# Nanobody variants against a Pseudonocardiaceae regulatory protein

Target, a regulatory protein from Pseudonocardiaceae: MRLLIDTSRVQFQVSKVGPKTDQNGVQRMERNTNVPMWSVQLVAMDDSGAEVINVTVTAPQPPKVDVGTSVNAVELQAIPWAQNGKNGVAYRASEIKQVTASKSSSSAASS

Starting nanobody (VHH) binder, numbered sequentially along the chain: EVQLVESGGGLVQPGGSLRLSCAASGRTFSSLTMAWYRQAPGKGRELVAGITSRGITVYADSVKGRFTISRDNAKNTLYLQMNSLRPEDTAVYYCAATLSSGLFVDNWLEESYKYWGQGTLVTVSS

Predicted starting complex, target first:
């Protein structure tokens, strides 16, 4: 089951980026395409607080984002899972892109 | 305590539209994460759409672009607008709710929801 998330009201900042690894530290590859998997840790914020999610991206190169920058998670999906009485959510996105942050403040009257 | 009552189910032709409502009782409506689940005959219950108390919406891939979840906190009512209905949408539709203050729900599995309605039947038949 795959859930499509509307992210239009959420701001994301990158807190960590690196290869998605197995228990032996080997980078995981997408099964059908053999394309590398990356883990991007995002701090998701609105005016009531922050939450951390780890987002998997499958791409030949690491996402071109810096820790501490604002980003968009393109086509963000939630994949709920339940196994052995435990549950959680895996997050995937097709891409993580840097946001042009000046948009919200560019025409403000105050200097 | 929250009580949920669904309405708006019925028989509709393929390609038709239907709007489901879920009336909630209780003063905590604005603090609820809510969802629509459905159960087809002989199948398990599955999530159709969800909406957090902070207005973030999610959709199952099978209904994206056809169904719209919304809420009206002034009327304590959750809605599901269903367009372009197909025979495979035939199911009992359940309103579900739980208290949540997070931006994202920890999970969207049915065992996370404390309050459930009795269901409303939607039949899509040619």
């Amino acid at each position: 089951m795959r859930l499509l998330i509307d992210t239009s009201r959420v701001q994301f900042q990158v807190s960590k980026v690196g290869p998605k690894t197995d228990q032996n530290g080997v980078q995981r590859m997408e099964r059908n395409t053999n394309v590398p998997m990356w883990s991007v840790q995002l701090v998701a914020m609105d005016d009531s607080g922050a939450e951390v999610i780890n987002v998997t991206v499958t791409a030949p190169q690491p996402p071109k984002v810096d820790v501490g920058t604002s980003v968009n998670a393109v086509e963000l999906q939630a994949i709920p899972w339940a196994q052995n009485g435990k549950n959680g959510v895996a997050y995937r996105a097709s891409e993580i892109k840097q946001v042009t942050a000046s948009k919200s403040s560019s025409s403000a009257a105050s200097s | 305590e929250v009580q949920l009552v669904e309405s708006g189910g019925g028989l509709v032709q393929p390609g038709g539209s239907l709007r489901l409502s879920c009336a909630a009782s209780g003063r905590t409506f604005s603090s609820l994460t809510m969802a629509w689940y459905r159960q087809a005959p002989g199948k398990g219950r599955e999530l159709v759409a969800g909406i957090t108390s902070r207005g973030i919406t999610v959709y199952a891939d099978s209904v994206k672009g056809r169904f719209t979840i919304s809420r009206d906190n002034a009327k304590n009512t959750l809605y599901l607008q269903m367009n372009s209905l197909r025979p495979e949408d035939t199911a009992v539709y359940y309103c579900a709710a739980t208290l949540s203050s997070g931006l994202f729900v920890d999970n969207w599995l049915e065992e996370s929801y404390k309050y459930w309605g009795q269901g409303t039947l939607v039949t899509v038949s040619s």

All structures were computed models, and all binding outcomes were predicted from them rather than measured.

## 1. D106→S

Binder D106, in CDR3, grazed target G88 and V89. With D106→S, predicted affinity roughly matched that of the starting design, which remained the reference. Serine kept only a marginal contact with target V89, suggesting that the negative charge at this peripheral position mattered little.

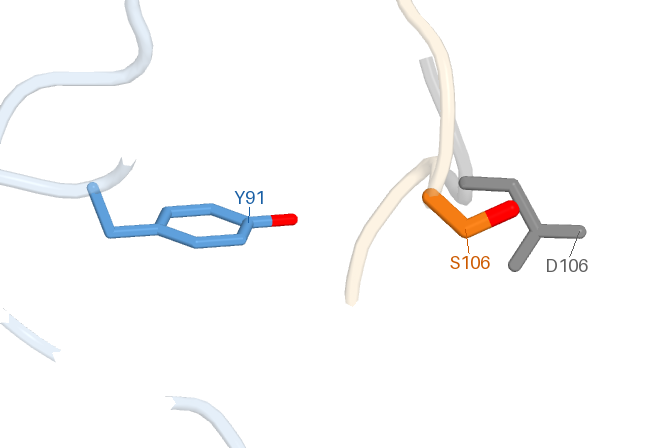
Binder edit D106→S near target Y91, with the old side chain gray, the new one orange and the target blue. Each close-up shows one of several predicted models, with close polar atoms joined by dashes; the discussion ignores those that don't recur across predictions.

## 2. V58→A

Binder V58, in CDR2, rested against target L3 and I5. The predicted consequence of V58→A was a gain in binding, and the mutant became the reference. Alanine touched only target I5, while binder F104 gained target Y91 and binder W108 gained target A78 and V89. The smaller residue may have let these aromatics settle in, outweighing a lost hydrogen bond from binder N107 to target N87.

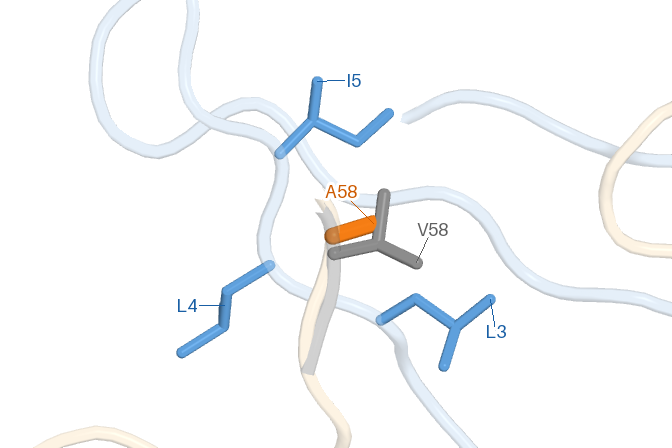
Binder edit V58→A beside target L3, L4 and I5.

## 3. L109→Y

Binder L109, in CDR3, lay against target P80, N87, G88 and V89. L109→Y appeared unfavorable to modeled binding and was not kept. Tyrosine lost target G88 but retained the other contacts; its flat ring probably matched this surface less well than leucine.

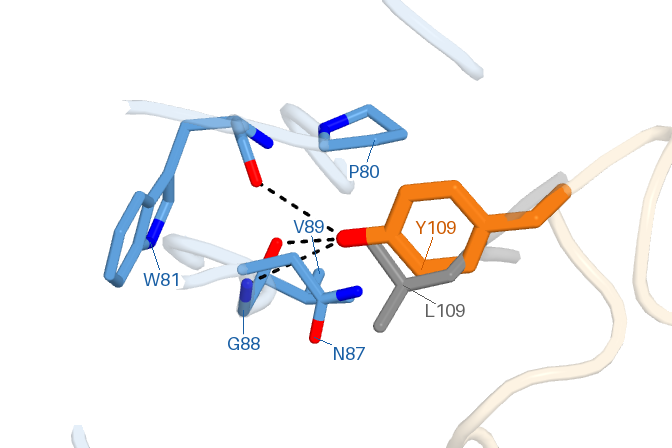
Binder edit L109→Y near target P80, N87, G88 and V89.

## 4. G102→S and E111→S

In CDR3, binder G102 skimmed target E51, and binder E111 skimmed target N87. With both changed to serine, predicted affinity increased, and the mutant became the reference. Binder S111 formed a hydrogen bond to target N87, while binder S102 still only brushed target E51. The new bond may have helped, but this comparison did not separate the edits.

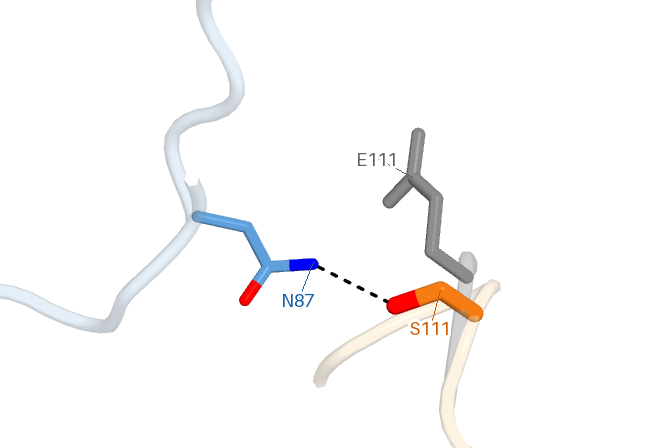
Binder edit E111→S beside target N87.

## 5. L109→I

In this reference, binder L109 contacted target N87, G88 and V89. L109→I brought a computed loss of binding and was set aside. Isoleucine touched the same residues, while hydrogen bonds elsewhere were both gained and lost. The contacts gave no clear explanation, though branching nearer the backbone may have fitted less comfortably.

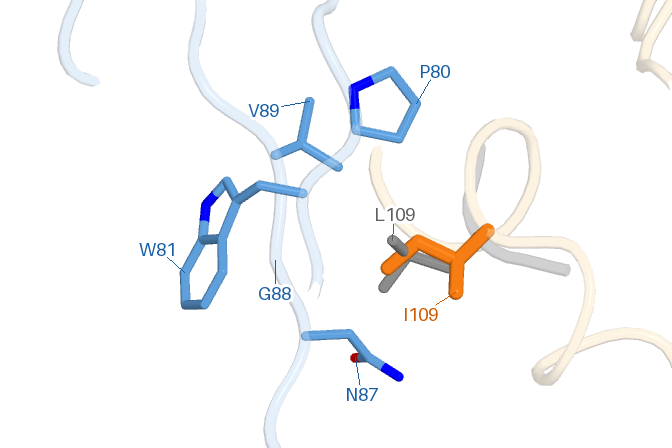
Binder edit L109→I near target P80, N87, G88 and V89.

## 6. I56→K

Binder I56, in CDR2, made a hydrophobic contact with target V10. I56→K was predicted to be highly unfavorable to binding and was dropped. The mutant could not be placed reliably on the target, leaving its contacts uncertain. Putting a charge against the nonpolar valine was a plausible cause.

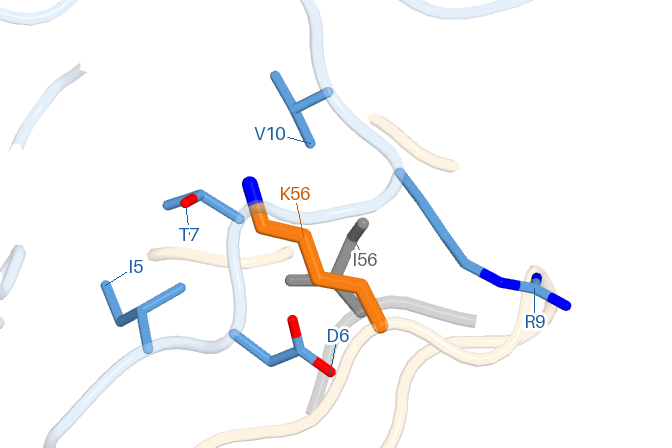
Binder edit I56→K, overlaid on the reference pose, near target I5, D6, R9 and V10.

## 7. L99→D

Binder L99, in CDR3, had no persistent contact with the target. With L99→D, predicted affinity decreased, and the reference stood. Aspartate made no lasting contact either, so the interface did not explain the result. A charge in place of leucine might have disturbed the loop's own packing.

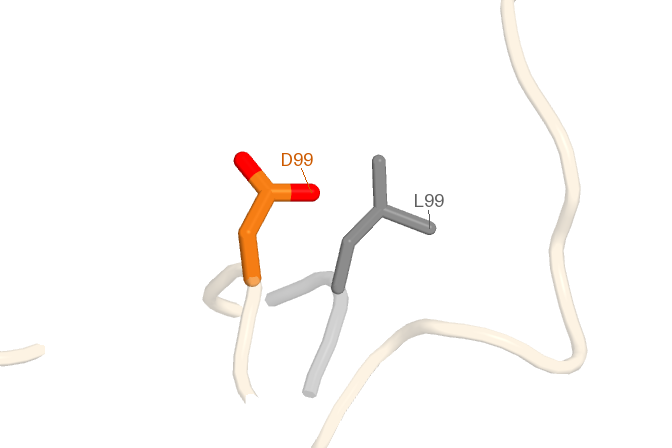
Binder edit L99→D, with no target residue close enough to draw.

## 8. N107→A

Binder N107, in CDR3, had no stable target partner in the reference. N107→A produced a computed gain in binding and was carried forward into a new reference. Alanine also stayed clear of the target, but binder G55 gained a backbone hydrogen bond to target R9, and binder V105 and W108 gained packing against target E51 and I5, respectively. The benefit was probably indirect, through a shift in the loop.

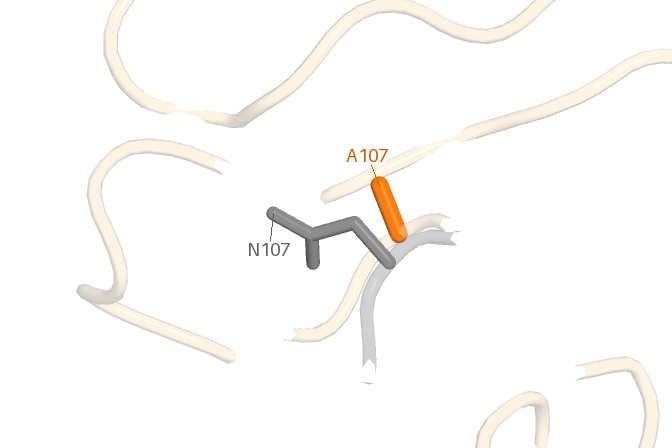
Binder edit N107→A, with no target residue nearby.

## 9. L109→W

Binder L109 covered target P80, N87, G88 and V89. L109→W appeared strongly unfavorable to modeled binding and was rejected. Tryptophan additionally reached target W81 and A82 and hydrogen-bonded to the backbone of target G88. However, binder L103 and W108 lost packing against target M45 and Y91, respectively, suggesting that the bulky ring made its contacts at the expense of the rest of CDR3.

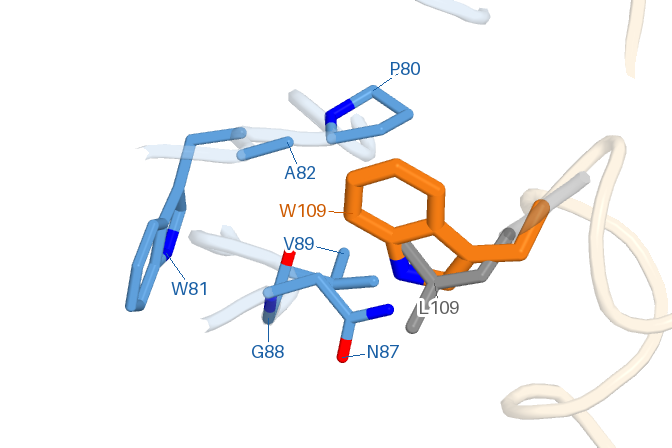
Binder edit L109→W among target P80, W81, A82, N87, G88 and V89.

## 10. R54→L

Binder R54, in CDR2, formed a salt bridge with target D46 and leaned on target S48. With R54→L, predicted affinity fell sharply, and arginine was retained. Leucine touched target D46 but could not pair with its charge. A salt bridge gained between binder D61 and target R2 apparently did not compensate.

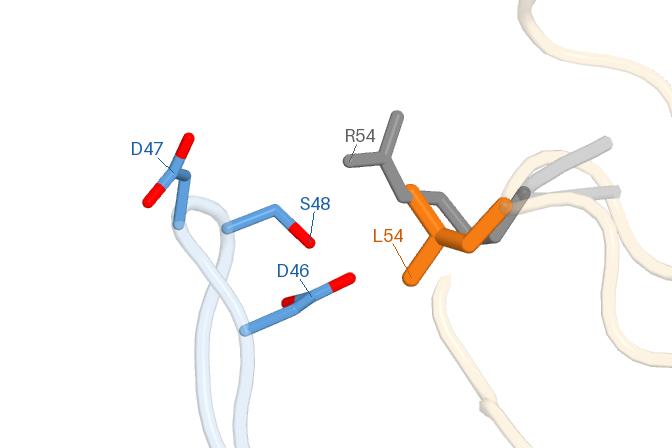
Binder edit R54→L beside target D46, D47 and S48.

## 11. W108→M

Binder W108, in CDR3, contacted target L3, I5, A78, V89 and Y91, also hydrogen-bonding to the last. The computed consequence of W108→M was a large loss of binding, and the reference was unchanged. Methionine kept the aliphatic partners but lost target Y91 entirely. Hydrophobicity alone seemed a poor substitute for the broad indole ring and its hydrogen-bond donor.

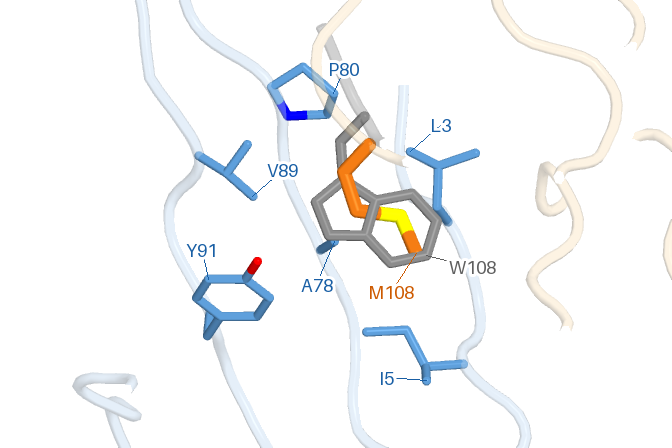
Binder edit W108→M among target L3, I5, A78, V89 and Y91.

## 12. G55→Q and V105→N

Binder G55 made a backbone hydrogen bond to target R9; binder V105 made one to target E51 and also rested against it. Together, G55→Q and V105→N seemed inconsequential for predicted binding and were not adopted. Glutamine packed against target R9 without the bond, asparagine hydrogen-bonded to target E51 and Y91, and binder F104 lost target I5. Gains and losses may have canceled.

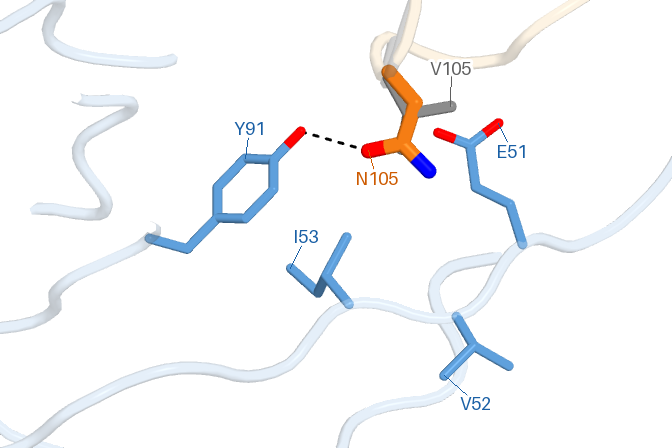
Binder edit V105→N near target E51, I53 and Y91.

## 13. L103→I and V105→F

Binder L103, in CDR3, lay against target A44, M45, D46 and E51; both it and binder V105 made backbone hydrogen bonds to target E51. With L103→I and V105→F, predicted affinity dropped far below the reference, and neither was kept. Isoleucine traded target A44 for A50, while phenylalanine lost the backbone bond and only grazed target E51 and Y91. Either edit could have unsettled the loop.

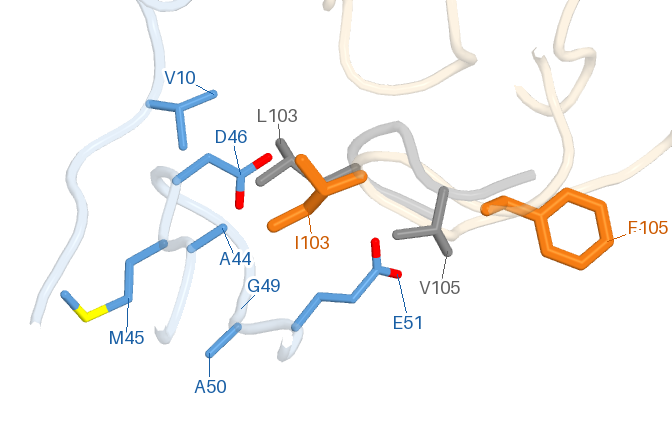
Binder edits L103→I and V105→F near target A44, M45, D46, A50 and E51.

## 14. T57→P and A58→V

In CDR2, binder T57 shared a backbone hydrogen bond with target D6, and binder A58 touched target I5. T57→P with A58→V caused a large predicted loss of binding and was discarded. Both contacts survived, but hydrogen bonds from binder G55 to target R9 and binder S102 to target E51 disappeared. Valine had already ranked below alanine here, and proline may have added backbone strain, but their shares were unresolved.

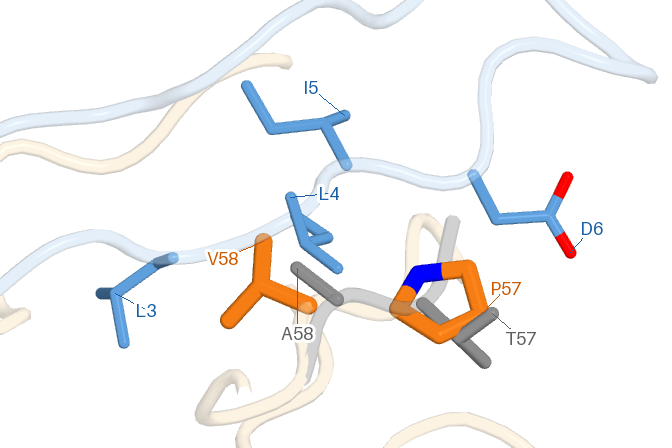
Binder edits T57→P and A58→V along target L3, L4, I5 and D6.

## 15. R54→K

Binder R54 paired with target D46 and touched target S48. R54→K appeared highly unfavorable to modeled binding and was not retained. Lysine preserved the charge but formed no salt bridge, merely brushing target R9, D46 and S48. Taken with the leucine mutant, this suggested that arginine's reach and forked guanidinium group mattered beyond charge alone.

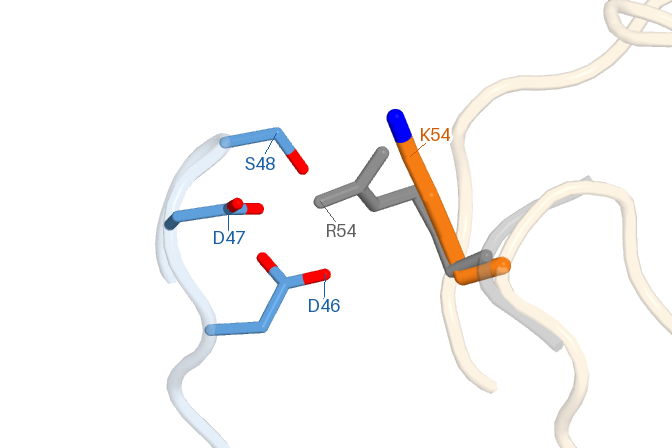
Binder edit R54→K beside target D46, D47 and S48.

## 16. V105→I and W108→S

Binder V105 engaged target E51, and binder W108 spanned target L3, I5, A78, V89 and Y91. With V105→I and W108→S, predicted affinity decreased, and the reference stood. Isoleucine only grazed target L3, serine lay against target P80 and G88, and binder S102, F104 and I105 lacked the earlier hydrogen bonds to target E51. The binder appeared to have shifted, with a new salt bridge from its R54 to target E51 perhaps limiting the cost.

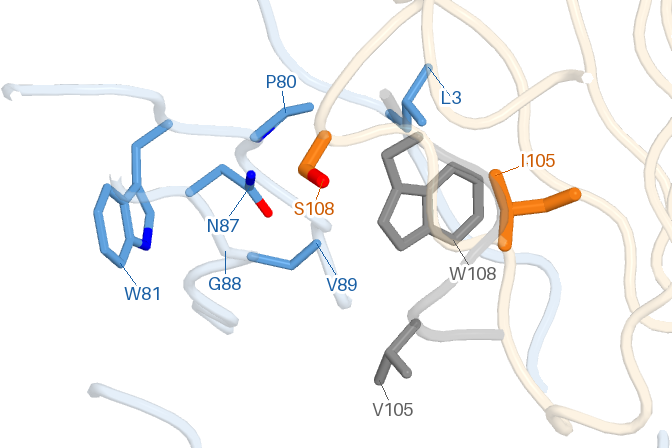
Binder edits W108→S and V105→I near target L3, P80 and G88, with the reference overlaid on the mutant's pose.

## 17. I56→A and Y59→F

In CDR2, binder I56 touched target V10, and binder Y59 paired backbone to backbone with target L4. The computed result of I56→A with Y59→F was a large loss of binding, and both were dropped. Phenylalanine kept the backbone bond, whereas alanine had no lasting contact, and binder W108 lost target I5 and its hydrogen bond to target Y91. Uncovering target V10 was a plausible cause, although neither edit was tested alone.

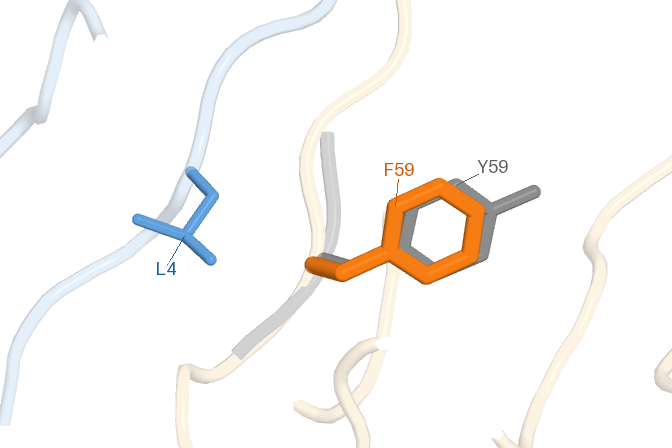
Binder edit Y59→F beside target L4.

## 18. S102→G

In the current reference, binder S102 hydrogen-bonded to target E51. S102→G was predicted to be strongly unfavorable to binding, and serine stayed. Glycine scarcely reached target E51, and binder W108 lost its hydrogen bond to target Y91. This reversal isolated one edit from mutant 4, suggesting that serine contributed in this background through its hydroxyl or by restraining the loop.

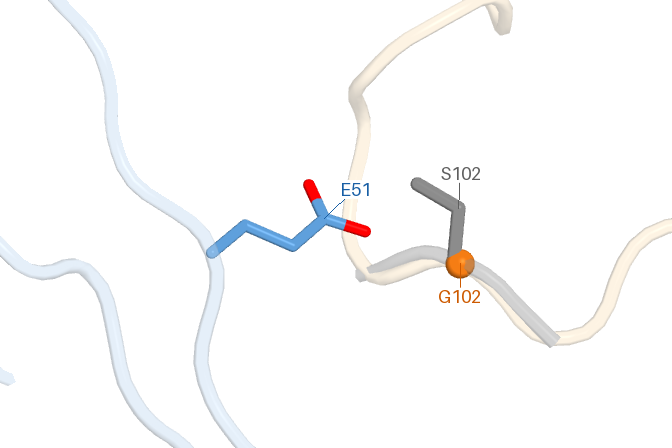
Binder edit S102→G beside target E51.

## 19. L103→I

Binder L103 contacted target A44, M45, D46 and E51, with a backbone hydrogen bond to the last. With L103→I alone, predicted affinity fell steeply, and leucine was kept. Isoleucine preserved these contacts, but binder F104 exchanged target I5 for F12, and binder W108 lost its hydrogen bond to target Y91. Branching near the backbone may have displaced both aromatics, and this edit could also have accounted for the loss in mutant 13.

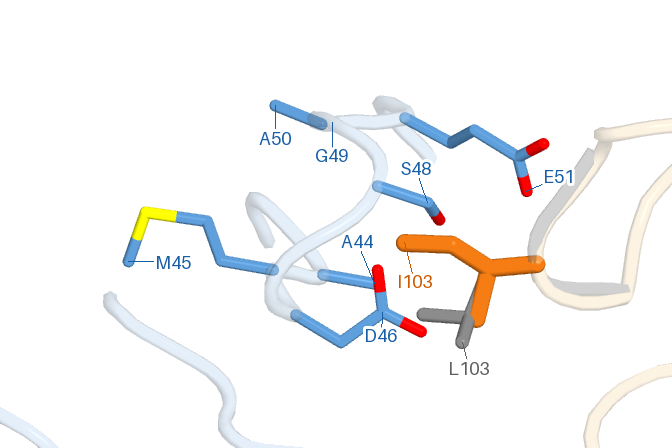
Binder edit L103→I near target A44, M45, D46 and E51.

## Best design and predicted preferences

Mutant 8 ranked highest, carrying V58→A, G102→S, N107→A and E111→S. Its predicted binding was far better than that of the starting design, and its interface was modeled with confidence.

Final binder sequence: EVQLVESGGGLVQPGGSLRLSCAASGRTFSSLTMAWYRQAPGKGRELVAGITSRGITAYADSVKGRFTISRDNAKNTLYLQMNSLRPEDTAVYYCAATLSSSLFVDAWLESSYKYWGQGTLVTVSS

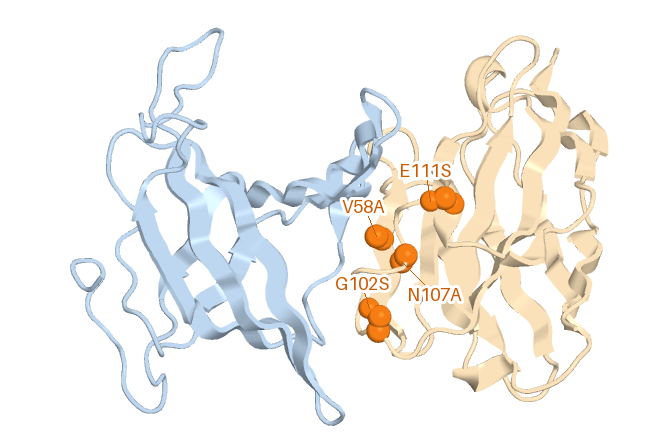
The whole final complex, with the target pale blue, the binder pale orange and side chains that differ from the start as orange spheres.

The predictions favored a CDR2 whose backbone, at positions 57 and 59, paired with target D6 and L4. Around that pairing, they preferred arginine at binder position 54 for target D46, hydrophobic isoleucine at 56 for target V10, and a small alanine at 58 against target I5.

In CDR3, they favored serine at 102 for target E51, leucine at 103 across target A44 to D46, tryptophan at 108 against target Y91 and its nonpolar neighbors, and leucine at 109 by target P80 and V89. Alanine was preferred to asparagine at binder position 107, outside the contact surface. Binder F104 packed broadly but was never varied, and binder S111, which bonded to target N87, was never tested alone.

The models argued against lysine or leucine at binder position 54, lysine at 56, aspartate at 99, glycine at 102, methionine at 108, isoleucine at 103 or 109, and large aromatics at 109. Side-chain shape appeared central: neither conserving a residue's chemical class nor adding contacts ensured that predicted binding would hold.